Minibinder design against a Galleria mellonella luciferin 4-monooxygenase-like protein

Target, the luciferin 4-monooxygenase-like protein, possibly a single domain of it: MSSEDWKTNKHFHLGHLFMYCMKKQPDAVCQIDAATGESETNASVLSRSIAVARCFRRLGYKVGDVMSLSGPNNNNLHIPYYAALMNGMPFAGVDPTYKYDELEQALRVTRPRISFCMKAAYDDHIRAIQKLNLDTRVVTLDDGEHSMANFVEKYDSKEDKDEDFKPAIFDTEKVYAWLVSTSGTTGTFKVAAIAHKPIIDFVRLAFSTLFLSR

Starting binder, 66 residues: MEEKAKEGLSILSEIFTEEELEKKLDEQIKQGVVDYETGEPLNEDDQEIIRKVLKRVAALFFFIFS

Folding the sequences together gives this model.
Amino acid sequence: MSSEDWKTNKHFHLGHLFMYCMKKQPDAVCQIDAATGESETNASVLSRSIAVARCFRRLGYKVGDVMSLSGPNNNNLHIPYYAALMNGMPFAGVDPTYKYDELEQALRVTRPRISFCMKAAYDDHIRAIQKLNLDTRVVTLDDGEHSMANFVEKYDSKEDKDEDFKPAIFDTEKVYAWLVSTSGTTGTFKVAAIAHKPIIDFVRLAFSTLFLSR
Amino acid sequence: MEEKAKEGLSILSEIFTEEELEKKLDEQIKQGVVDYETGEPLNEDDQEIIRKVLKRVAALFFFIFS
């Protein structure tokens, strides 16, 4: 099929891609929690991610608003990531082993509107946000008063259907998907911003090559 | 880990020449990768980090969808 159509479609982004993949095989296992052994299907992951994306919209977060995410690999970790991508919210990963000073540096640079972390890191996040005078909501991936489960219960609309959810529309050349730390073990904390388009173009190229060679 | 990444890159090189892959990576870095705070192009060390990230992502997506 024409590669020029593929090259000129600037609205298809990572949110569309992940949503498409999860819808293709809804009953397939998407992830298994390494600590508990609990499996989760693509349909369940997608439904939970859409719920969080609706919460973001209800709170008025816009395309370009940064979502920070820190935690160990568990079944909750990727839910805000997918939700952010579907809404055009740049994802900023934060190493969960950071000490306070490293966390403060990360938040100073990325300036998120919402930050997901583990309960154990909640107080450090609040301390950094207050010191930096940020307008940031903090949600915990695990349990507690500020848990993601409570966040969804409070802000999700029970009237909206998942099948009616549409990813945000934005210019994939200008809206960042990923904010990636490039600093090593020393020196100034630095963050590279990667737009959706370069990532999608590599994925499109891989699909086109695979399709043509088979 | 290192062996898995090498396998992914080897398969990509069967689809693209090494020159074609590096050219595509350079084009993508120029067009959509910047220093977040300044908006300026990355220095050479940071470009190399991002080049490796993009190569790994491309290899992983290729395996996932093949």
């Amino acid at each position: 099929m024409s590669s020029e159509d593929w090259k000129t479609n600037k609205h298809f982004h990572l949110g569309h891609l992940f949503m498409y993949c999860m819808k293709k095989q809804p009953d397939a296992v998407c992830q298994i929690d390494a600590a508990t052994g609990e499996s989760e299907t693509n349909a369940s992951v997608l439904s939970r991610s859409i719920a969080v994306a609706r919460c973001f919209r209800r709170l008025g977060y816009k395309v370009g608003d940064v979502m920070s995410l820190s935690g160990p690999n568990n079944n909750n970790l990727h839910i805000p990531y997918y939700a952010a991508l579907m809404n055009g919210m740049p994802f900023a990963g934060v190493d969960p082993t950071y000490k306070y000073d490293e966390l403060e540096q990360a938040l100073r640079v990325t300036r998120p509107r919402i930050s997901f972390c583990m309960k154990a890191a909640y107080d450090d996040h609040i301390r950094a946000i207050q010191k930096l005078n940020l307008d940031t909501r903090v949600v915990t991936l695990d349990d507690g008063e500020h848990s993601m489960a409570n966040f969804v219960e409070k802000y999700d609309s029970k009237e909206d259907k998942d099948e009616d959810f549409k990813p945000a529309i934005f210019d994939t050349e200008k809206v960042y998907a990923w904010l990636v730390s490039t600093s090593g073990t020393t020196g100034t904390f630095k963050v590279a911003a990667i737009a959706h388009k370069p990532i999608i173009d590599f994925v499109r190229l891989a699909f086109s090559t695979l399709f043509l060679s088979r | 880990m290192e062996e898995k990444a090498k396998e992914g890159l080897s398969i990509l090189s069967e689809i693209f020449t090494e020159e074609e892959l590096e050219k595509k990576l350079d084009e993508q870095i120029k067009q959509g990768v910047v220093d977040y705070e300044t908006g300026e192009p990355l220095n050479e060390d940071d470009q190399e980090i991002i080049r490796k990230v993009l190569k790994r992502v491309a290899a992983l997506f290729f395996f996932i969808f093949s």

The site includes a target strand from Lys190 to Ala195, the neighboring strand bearing Trp178 and Val180, and helical surfaces around Leu17 and Phe202. The binder has three helices and a short strand that pairs with the target's backbone. All structures and binding outcomes here are computed, not measured. Each round mutates the incumbent, the best design so far. Mutated residues belong to the binder, and the partners they touch belong to the target.

Round 1 tries Leu42 to Met and Ser66 to Trp. Both sit in loops, Leu42 against Ala192 and Ser66 just brushing Leu210. In silico, the pair should leave affinity about the same, and the starting design stays. Met42 also reaches Lys190, and Trp66 lies on Leu210 and Arg214. Binder Gly32 loses its backbone hydrogen bond to Ala195, which may offset the added packing.

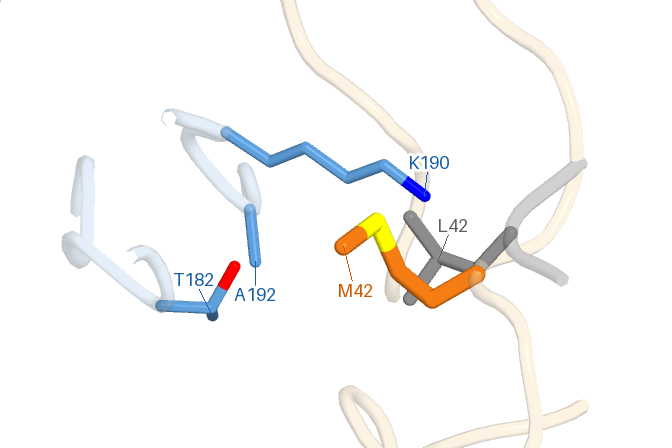
Leu42 to Met, with the old side chain gray, the new one orange, and target Thr182, Lys190 and Ala192 blue. Only one of the repeated predictions is pictured each time, with dashes for its possible hydrogen bonds; only those that persist from model to model count as bonds in the text.

Round 2 tries Tyr36 to Asp and Val57 to Glu. Tyr36, in the loop after the strand, nestles among Val109, Tyr176, Leu179, Val191 and Ala193, while Val57 in helix 3 touches Trp178. With these mutations, predicted binding is greatly weakened. No reliable pose emerges. Both put a carboxylate against nonpolar surface, where shedding water is probably costly, and either could be responsible.

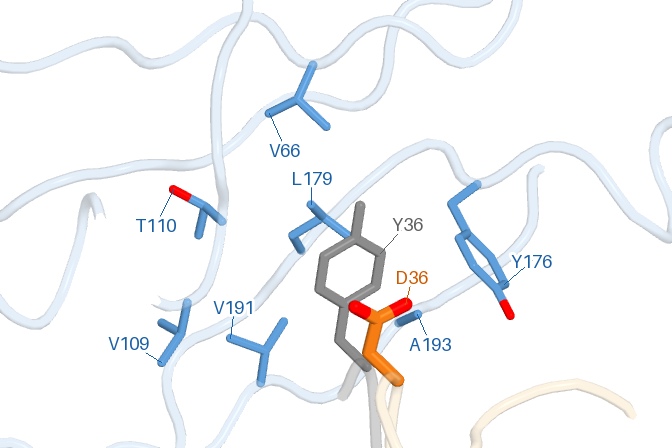
Tyr36 to Asp, with target Val109, Tyr176, Leu179, Val191 and Ala193.

Round 3 tries Phe16 to Ile, Tyr36 to Met and Asp46 to Leu. Loop residue Phe16 touches Leu205, Tyr36 fills its pocket, and Asp46 in helix 3 makes a hydrogen bond to Thr182 and a salt bridge to Lys190. The change is predicted to hurt binding. Ile16 finds no lasting partner, Met36 gains Thr110 but loses Val109 and Tyr176, and Leu46 cannot make either polar bond. Each loss could contribute.

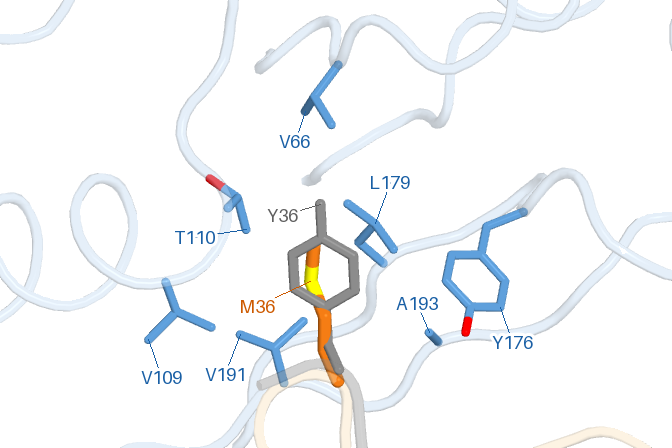
Tyr36 to Met, with target Val109, Thr110, Tyr176, Leu179 and Val191.

Round 4 tries Gln28 to Ile, Glu37 to Asn and Phe65 to Leu. Gln28 in helix 2 rests on Pro198 and Phe202, and loop residue Glu37 touches Val109 and pairs with Arg108. Phe65 in helix 3 meets Leu17, Cys21 and Phe207. The trio is expected to help binding, and it becomes the incumbent. Ile28 keeps the same partners, and Asn37 gives up the salt bridge. Leu65 adds Tyr20 and a backbone hydrogen bond to target Lys24. Better nonpolar fit at 28 or 65 is plausible, though neither is tested alone.

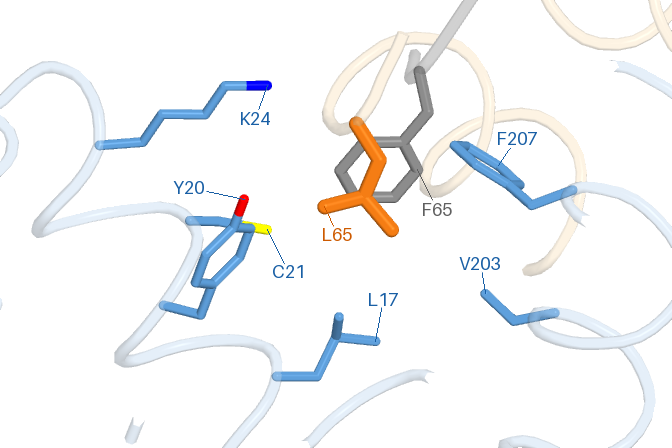
Phe65 to Leu, with target Leu17, Tyr20, Cys21, Lys24 and Phe207.

Round 5 tries binder Lys24 to His and Val33 to Tyr. Lys24 in helix 2 lies on Leu205, and strand residue Val33 on Ile194. In silico, these should raise affinity, and both are carried forward. His24 adds Phe202, and Tyr33 spreads over Ala192, Ala193 and Ile194. The rings may cover more nonpolar surface, but the pose also shifts and binder Gly32 loses its backbone bond, so the cause is uncertain.

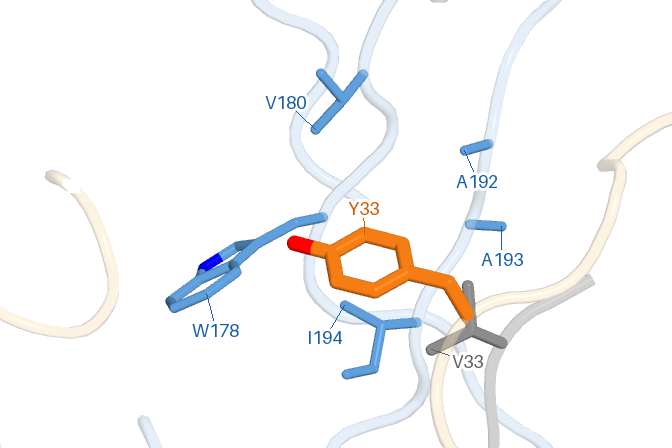
Val33 to Tyr, with target Ala192, Ala193 and Ile194.

Round 6 tries Val34 to Ile and Ile64 to Met. Strand residue Val34 touches Tyr176 and Ala193, and Ile64 in helix 3 meets Leu17, Cys21, Val203 and Phe207. Once these enter the incumbent, modelled binding is much weaker. Ile34 keeps the backbone hydrogen bond to Ala193 but no longer packs against it, and Met64 trades its partners for Phe18. Poorer seating at both places is the likely cost.

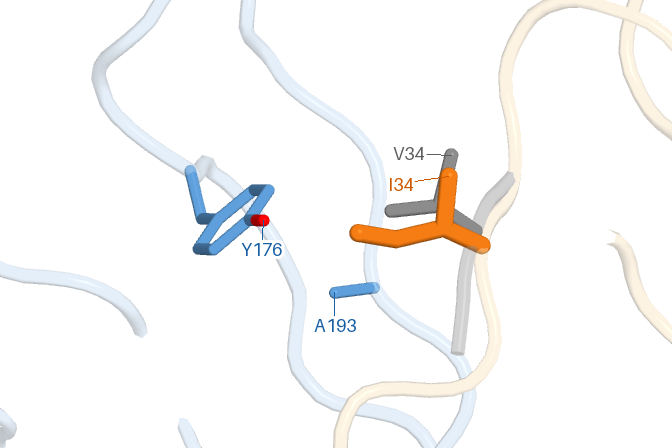
Val34 to Ile, with target Tyr176 and Ala193.

Round 7 tries Val57 to Ile and Phe61 to Ile, both in helix 3. Val57 touches Trp178 and Phe202, and Phe61 touches Phe202, Val203 and Ala206. The change is computed to hurt binding. Both isoleucines contact only Trp178. In this pose, the pair appears to loosen the binder's hold on the target's Phe202 helix.

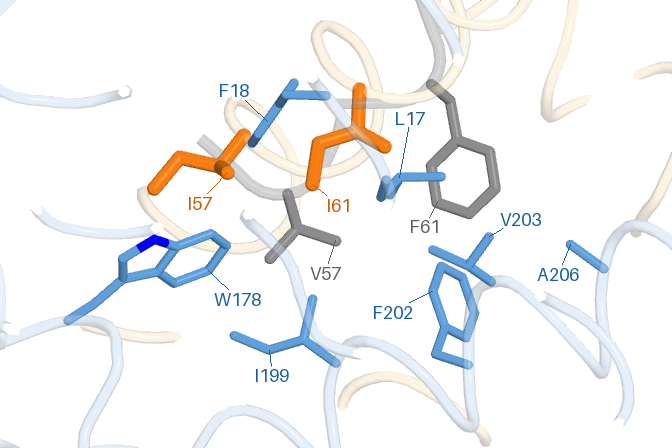
Phe61 to Ile and Val57 to Ile, with target Trp178, Phe202, Val203 and Ala206.

Round 8 tries Val34 to Ile alone, at the strand position against Tyr176 and Ala193. It is predicted to hurt binding. Packing on Ala193 again disappears, and binder Arg56 leaves Phe91 and Trp178. An extra carbon seems to fit poorly beside the paired strands. The drop is smaller than in round 6, suggesting that Met64 carries a cost of its own.

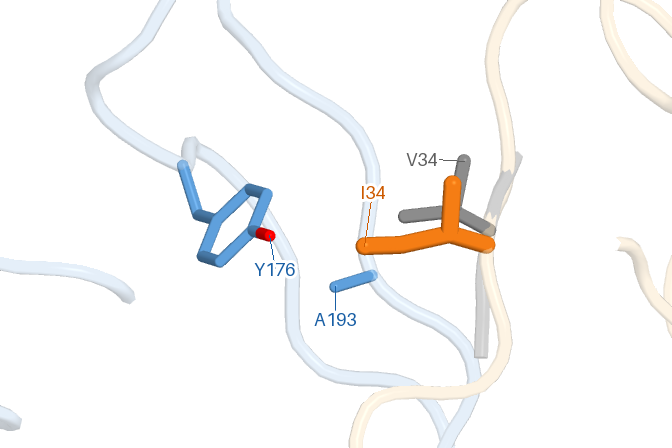
Val34 to Ile on its own, with target Tyr176 and Ala193.

Round 9 tries Gln31 to Arg, Tyr33 back to Val, and Phe61 to Ile. Gln31 in helix 2 has no consistent partner, Tyr33 covers Ala192 through Ile194, and Phe61 meets Phe202, Val203 and Ala206. In silico, the set should raise affinity, and it becomes the incumbent. The pose shifts, restoring the bond from binder Gly32 to Ala195. Arg31 grazes Pro198, Val33 keeps Ile194, and Ile61 lightly touches a patch around Leu17 and Val203. The reseating may explain the gain. Given round 7, the value of Ile61 seems to depend on its surroundings.

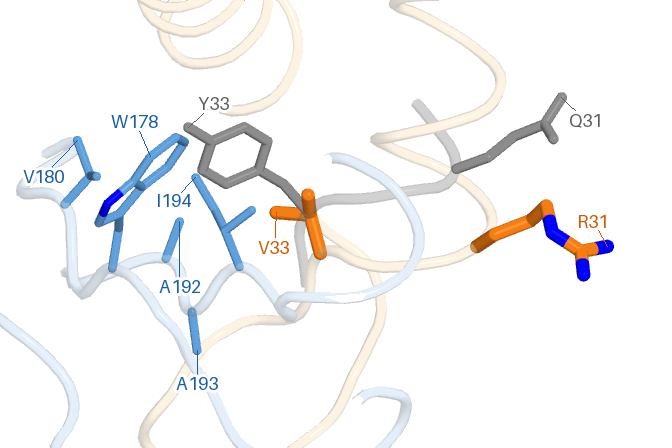
Tyr33 to Val and Gln31 to Arg, with target Ala192, Ala193 and Ile194.

Round 10 tries Leu12 to Arg and Ile49 to Val. Leu12 in helix 1 skims Phe202, and Ile49 in helix 3 rests on Thr182. With both in place, predicted binding falls sharply. Val49 keeps Thr182, but Arg12 has no stable partner. The pose moves, pulling binder Ile15 off Thr209 and Leu210 and binder Phe16 off Phe202. Leu12 may help position helix 1, although Val49 cannot be cleared of blame.

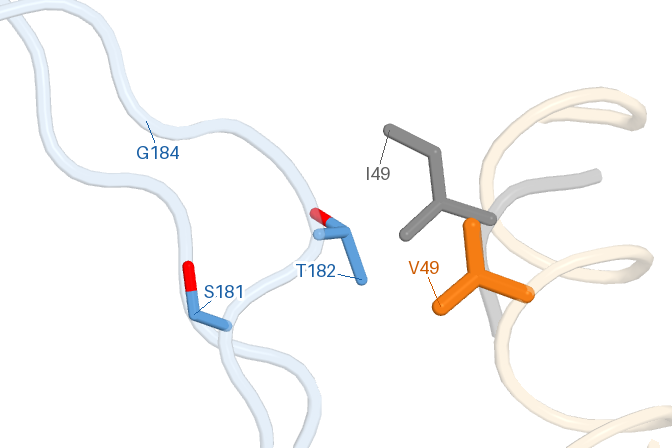
Ile49 to Val, with target Ser181, Thr182 and Gly184.

Round 11 tries Leu12 to Gln and Ile64 to Asp. Leu12 lightly contacts Phe202, and Ile64 lies on Cys21. The change is expected to hurt binding badly. Gln12 only brushes Leu210 and Ser213, Asp64 stays on Cys21, and binder Phe16 again leaves Phe202. Polar groups probably suit neither of these largely nonpolar spots.

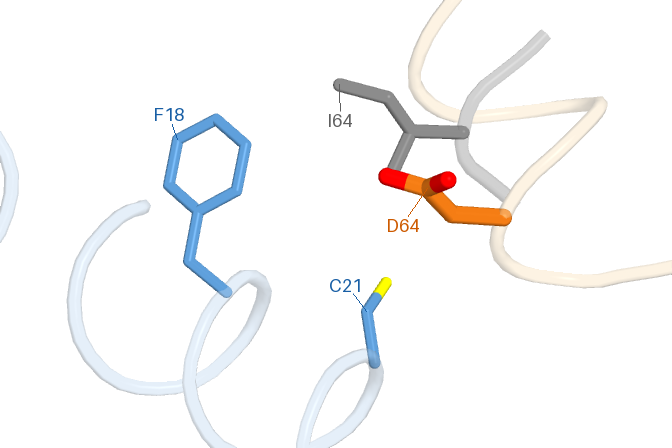
Ile64 to Asp, with target Phe18 and Cys21.

Round 12 tries Asp35 to Gln and Val57 to Ile. Strand residue Asp35 grazes Lys190 and Val191, and Val57 sits on Trp178. This pair is predicted to help binding, and both mutations are kept. Their partners stay the same, while binder Ile28 gains Ile199. Ile57 may cover the tryptophan better in this pose than in round 7, but the contacts offer little explanation.

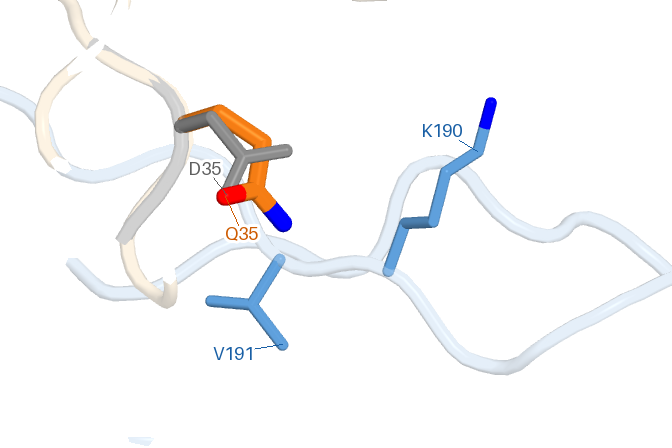
Asp35 to Gln, with target Lys190 and Val191.

Round 13 tries Leu42 to Phe, Leu54 to Ala and Leu65 to Glu. Leu42 touches Ala192, Leu54 in helix 3 touches Ile194, and Leu65 meets Leu17, Cys21 and Phe207. In silico, these should lower affinity. Phe42 keeps its partner, Ala54 loses contact, and Glu65 leaves Leu17 and Cys21 while forming a salt bridge with Arg214. The pose shifts, and the new charge pair apparently fails to repay the lost packing.

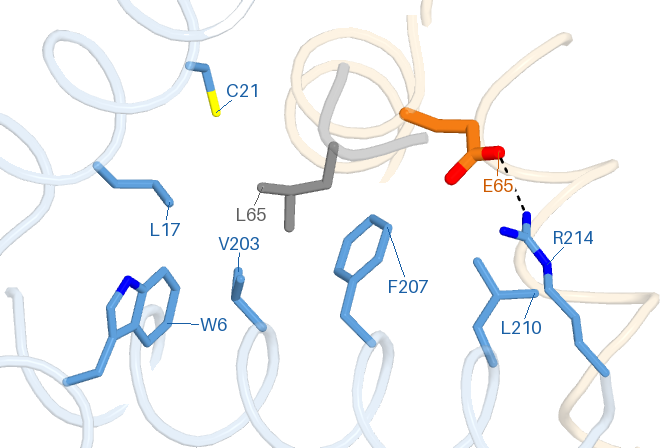
Leu65 to Glu, with target Leu17, Cys21, Phe207 and Arg214.

Round 14 tries Phe16 to Gly and Asp46 to Tyr. Phe16 now covers Phe202, Leu205 and Ala206, and Asp46 bonds to Thr182 and Lys190. With these introduced, modelled binding is greatly weakened. Gly16 has no lasting contact, Tyr46 merely rests on the aspartate's partners, and binder Leu12 and Ile15 lose contacts as the pose shifts. Removing a hydrophobic anchor and a polar one together is the likely cause.

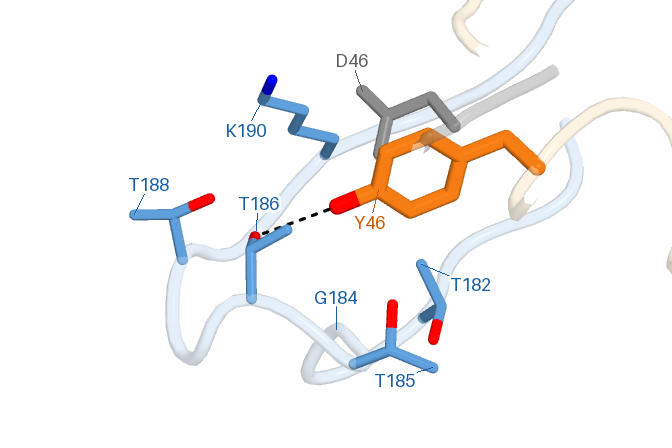
Asp46 to Tyr, with target Thr182, Thr188 and Lys190.

Round 15 tries Val34 to Met and Val53 to Leu. Val34 touches Tyr176, and Val53 in helix 3 touches Val180. The change is computed to hurt binding. Both keep their partners, so the contacts do not explain the result, though it agrees with a preference for a small residue at 34.

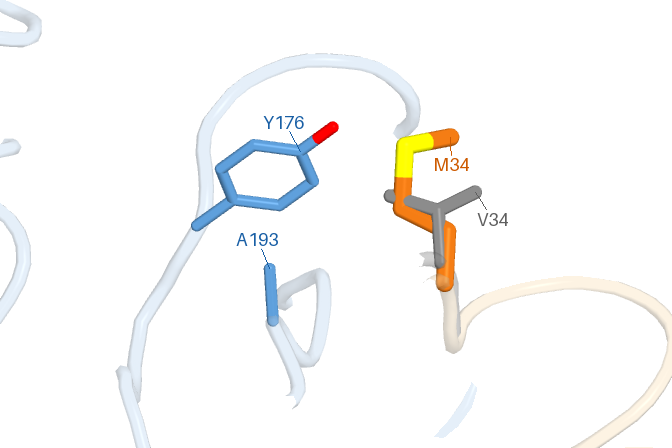
Val34 to Met, with target Tyr176 and Ala193.

Round 16 tries Phe62 to Met, where the helix 3 phenylalanine meets Val203, Ala206 and Phe207. This mutation is predicted to help binding and is carried forward. Met62 retains only Ala206, but binder Ile11 gains Leu210, binder Ala58 gains Phe202, and binder Glu14 forms a salt bridge with Arg214. The slimmer, flexible side chain may let its neighbors settle closer.

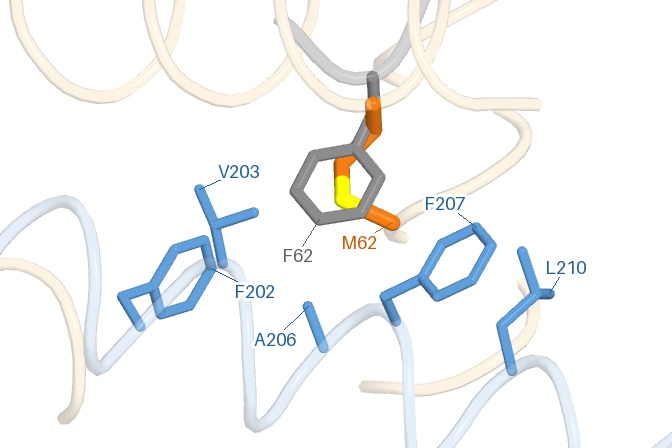
Phe62 to Met, with target Val203, Ala206 and Phe207.

Round 17 tries Asp46 to Tyr alone, replacing the partner of Thr182 and Lys190. In silico, it should lower affinity. Tyr46 touches both but makes neither the hydrogen bond nor the salt bridge, and binder Asn37 loses its hydrogen bonds to the backbone of Phe189 and Val191. As with Leu46, packing appears to be a poor substitute for the carboxylate.

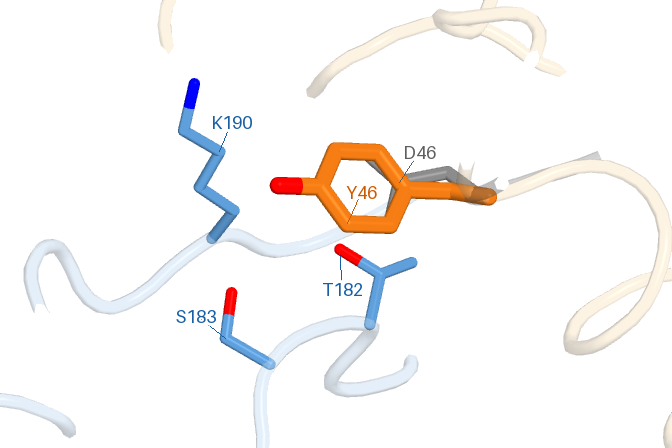
Asp46 to Tyr on its own, with target Thr182, Ser183 and Lys190.

The best design is the one from round 16, with a confidently modelled interface and far better predicted binding than the start. It carries His24, Ile28, Arg31, Gln35, Asn37, Ile57, Ile61, Met62 and Leu65, and its Arg31 forms salt bridges with target Glu173 and Asp201.

Final sequence: MEEKAKEGLSILSEIFTEEELEKHLDEIIKRGVVQYNTGEPLNEDDQEIIRKVLKRIAALIMFILS

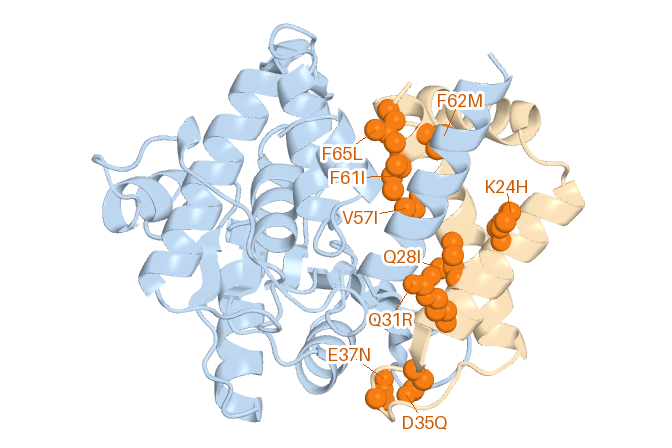
The final complex, with the target pale blue, the binder pale orange, and side chains that differ from the start as orange spheres.

The predictions favor a binder whose backbone at 32, 34 and 36 pairs with target Ala195, Ala193 and Val191. They favor compact valine at 34, tyrosine at 36 in the pocket by Tyr176 and Leu179, and aspartate at 46 for Thr182 and Lys190. Around target Phe202 and its helix, they favor nonpolar binder residues, including Leu12, Phe16 and Ile28, with methionine over phenylalanine at 62. Aliphatic side chains at 54, 57, 61, 64 and 65 suit the target's Ile194, Trp178 and the patch around Leu17 and Cys21.

The predictions argue against enlarging Val34 or trading Asp46 for bulk, both of which are tested alone. Less certainly, since the evidence comes from combined mutations, they argue against shrinking Phe16 or Leu54, making position 12 polar, or placing acids at 36, 57, 64 or 65.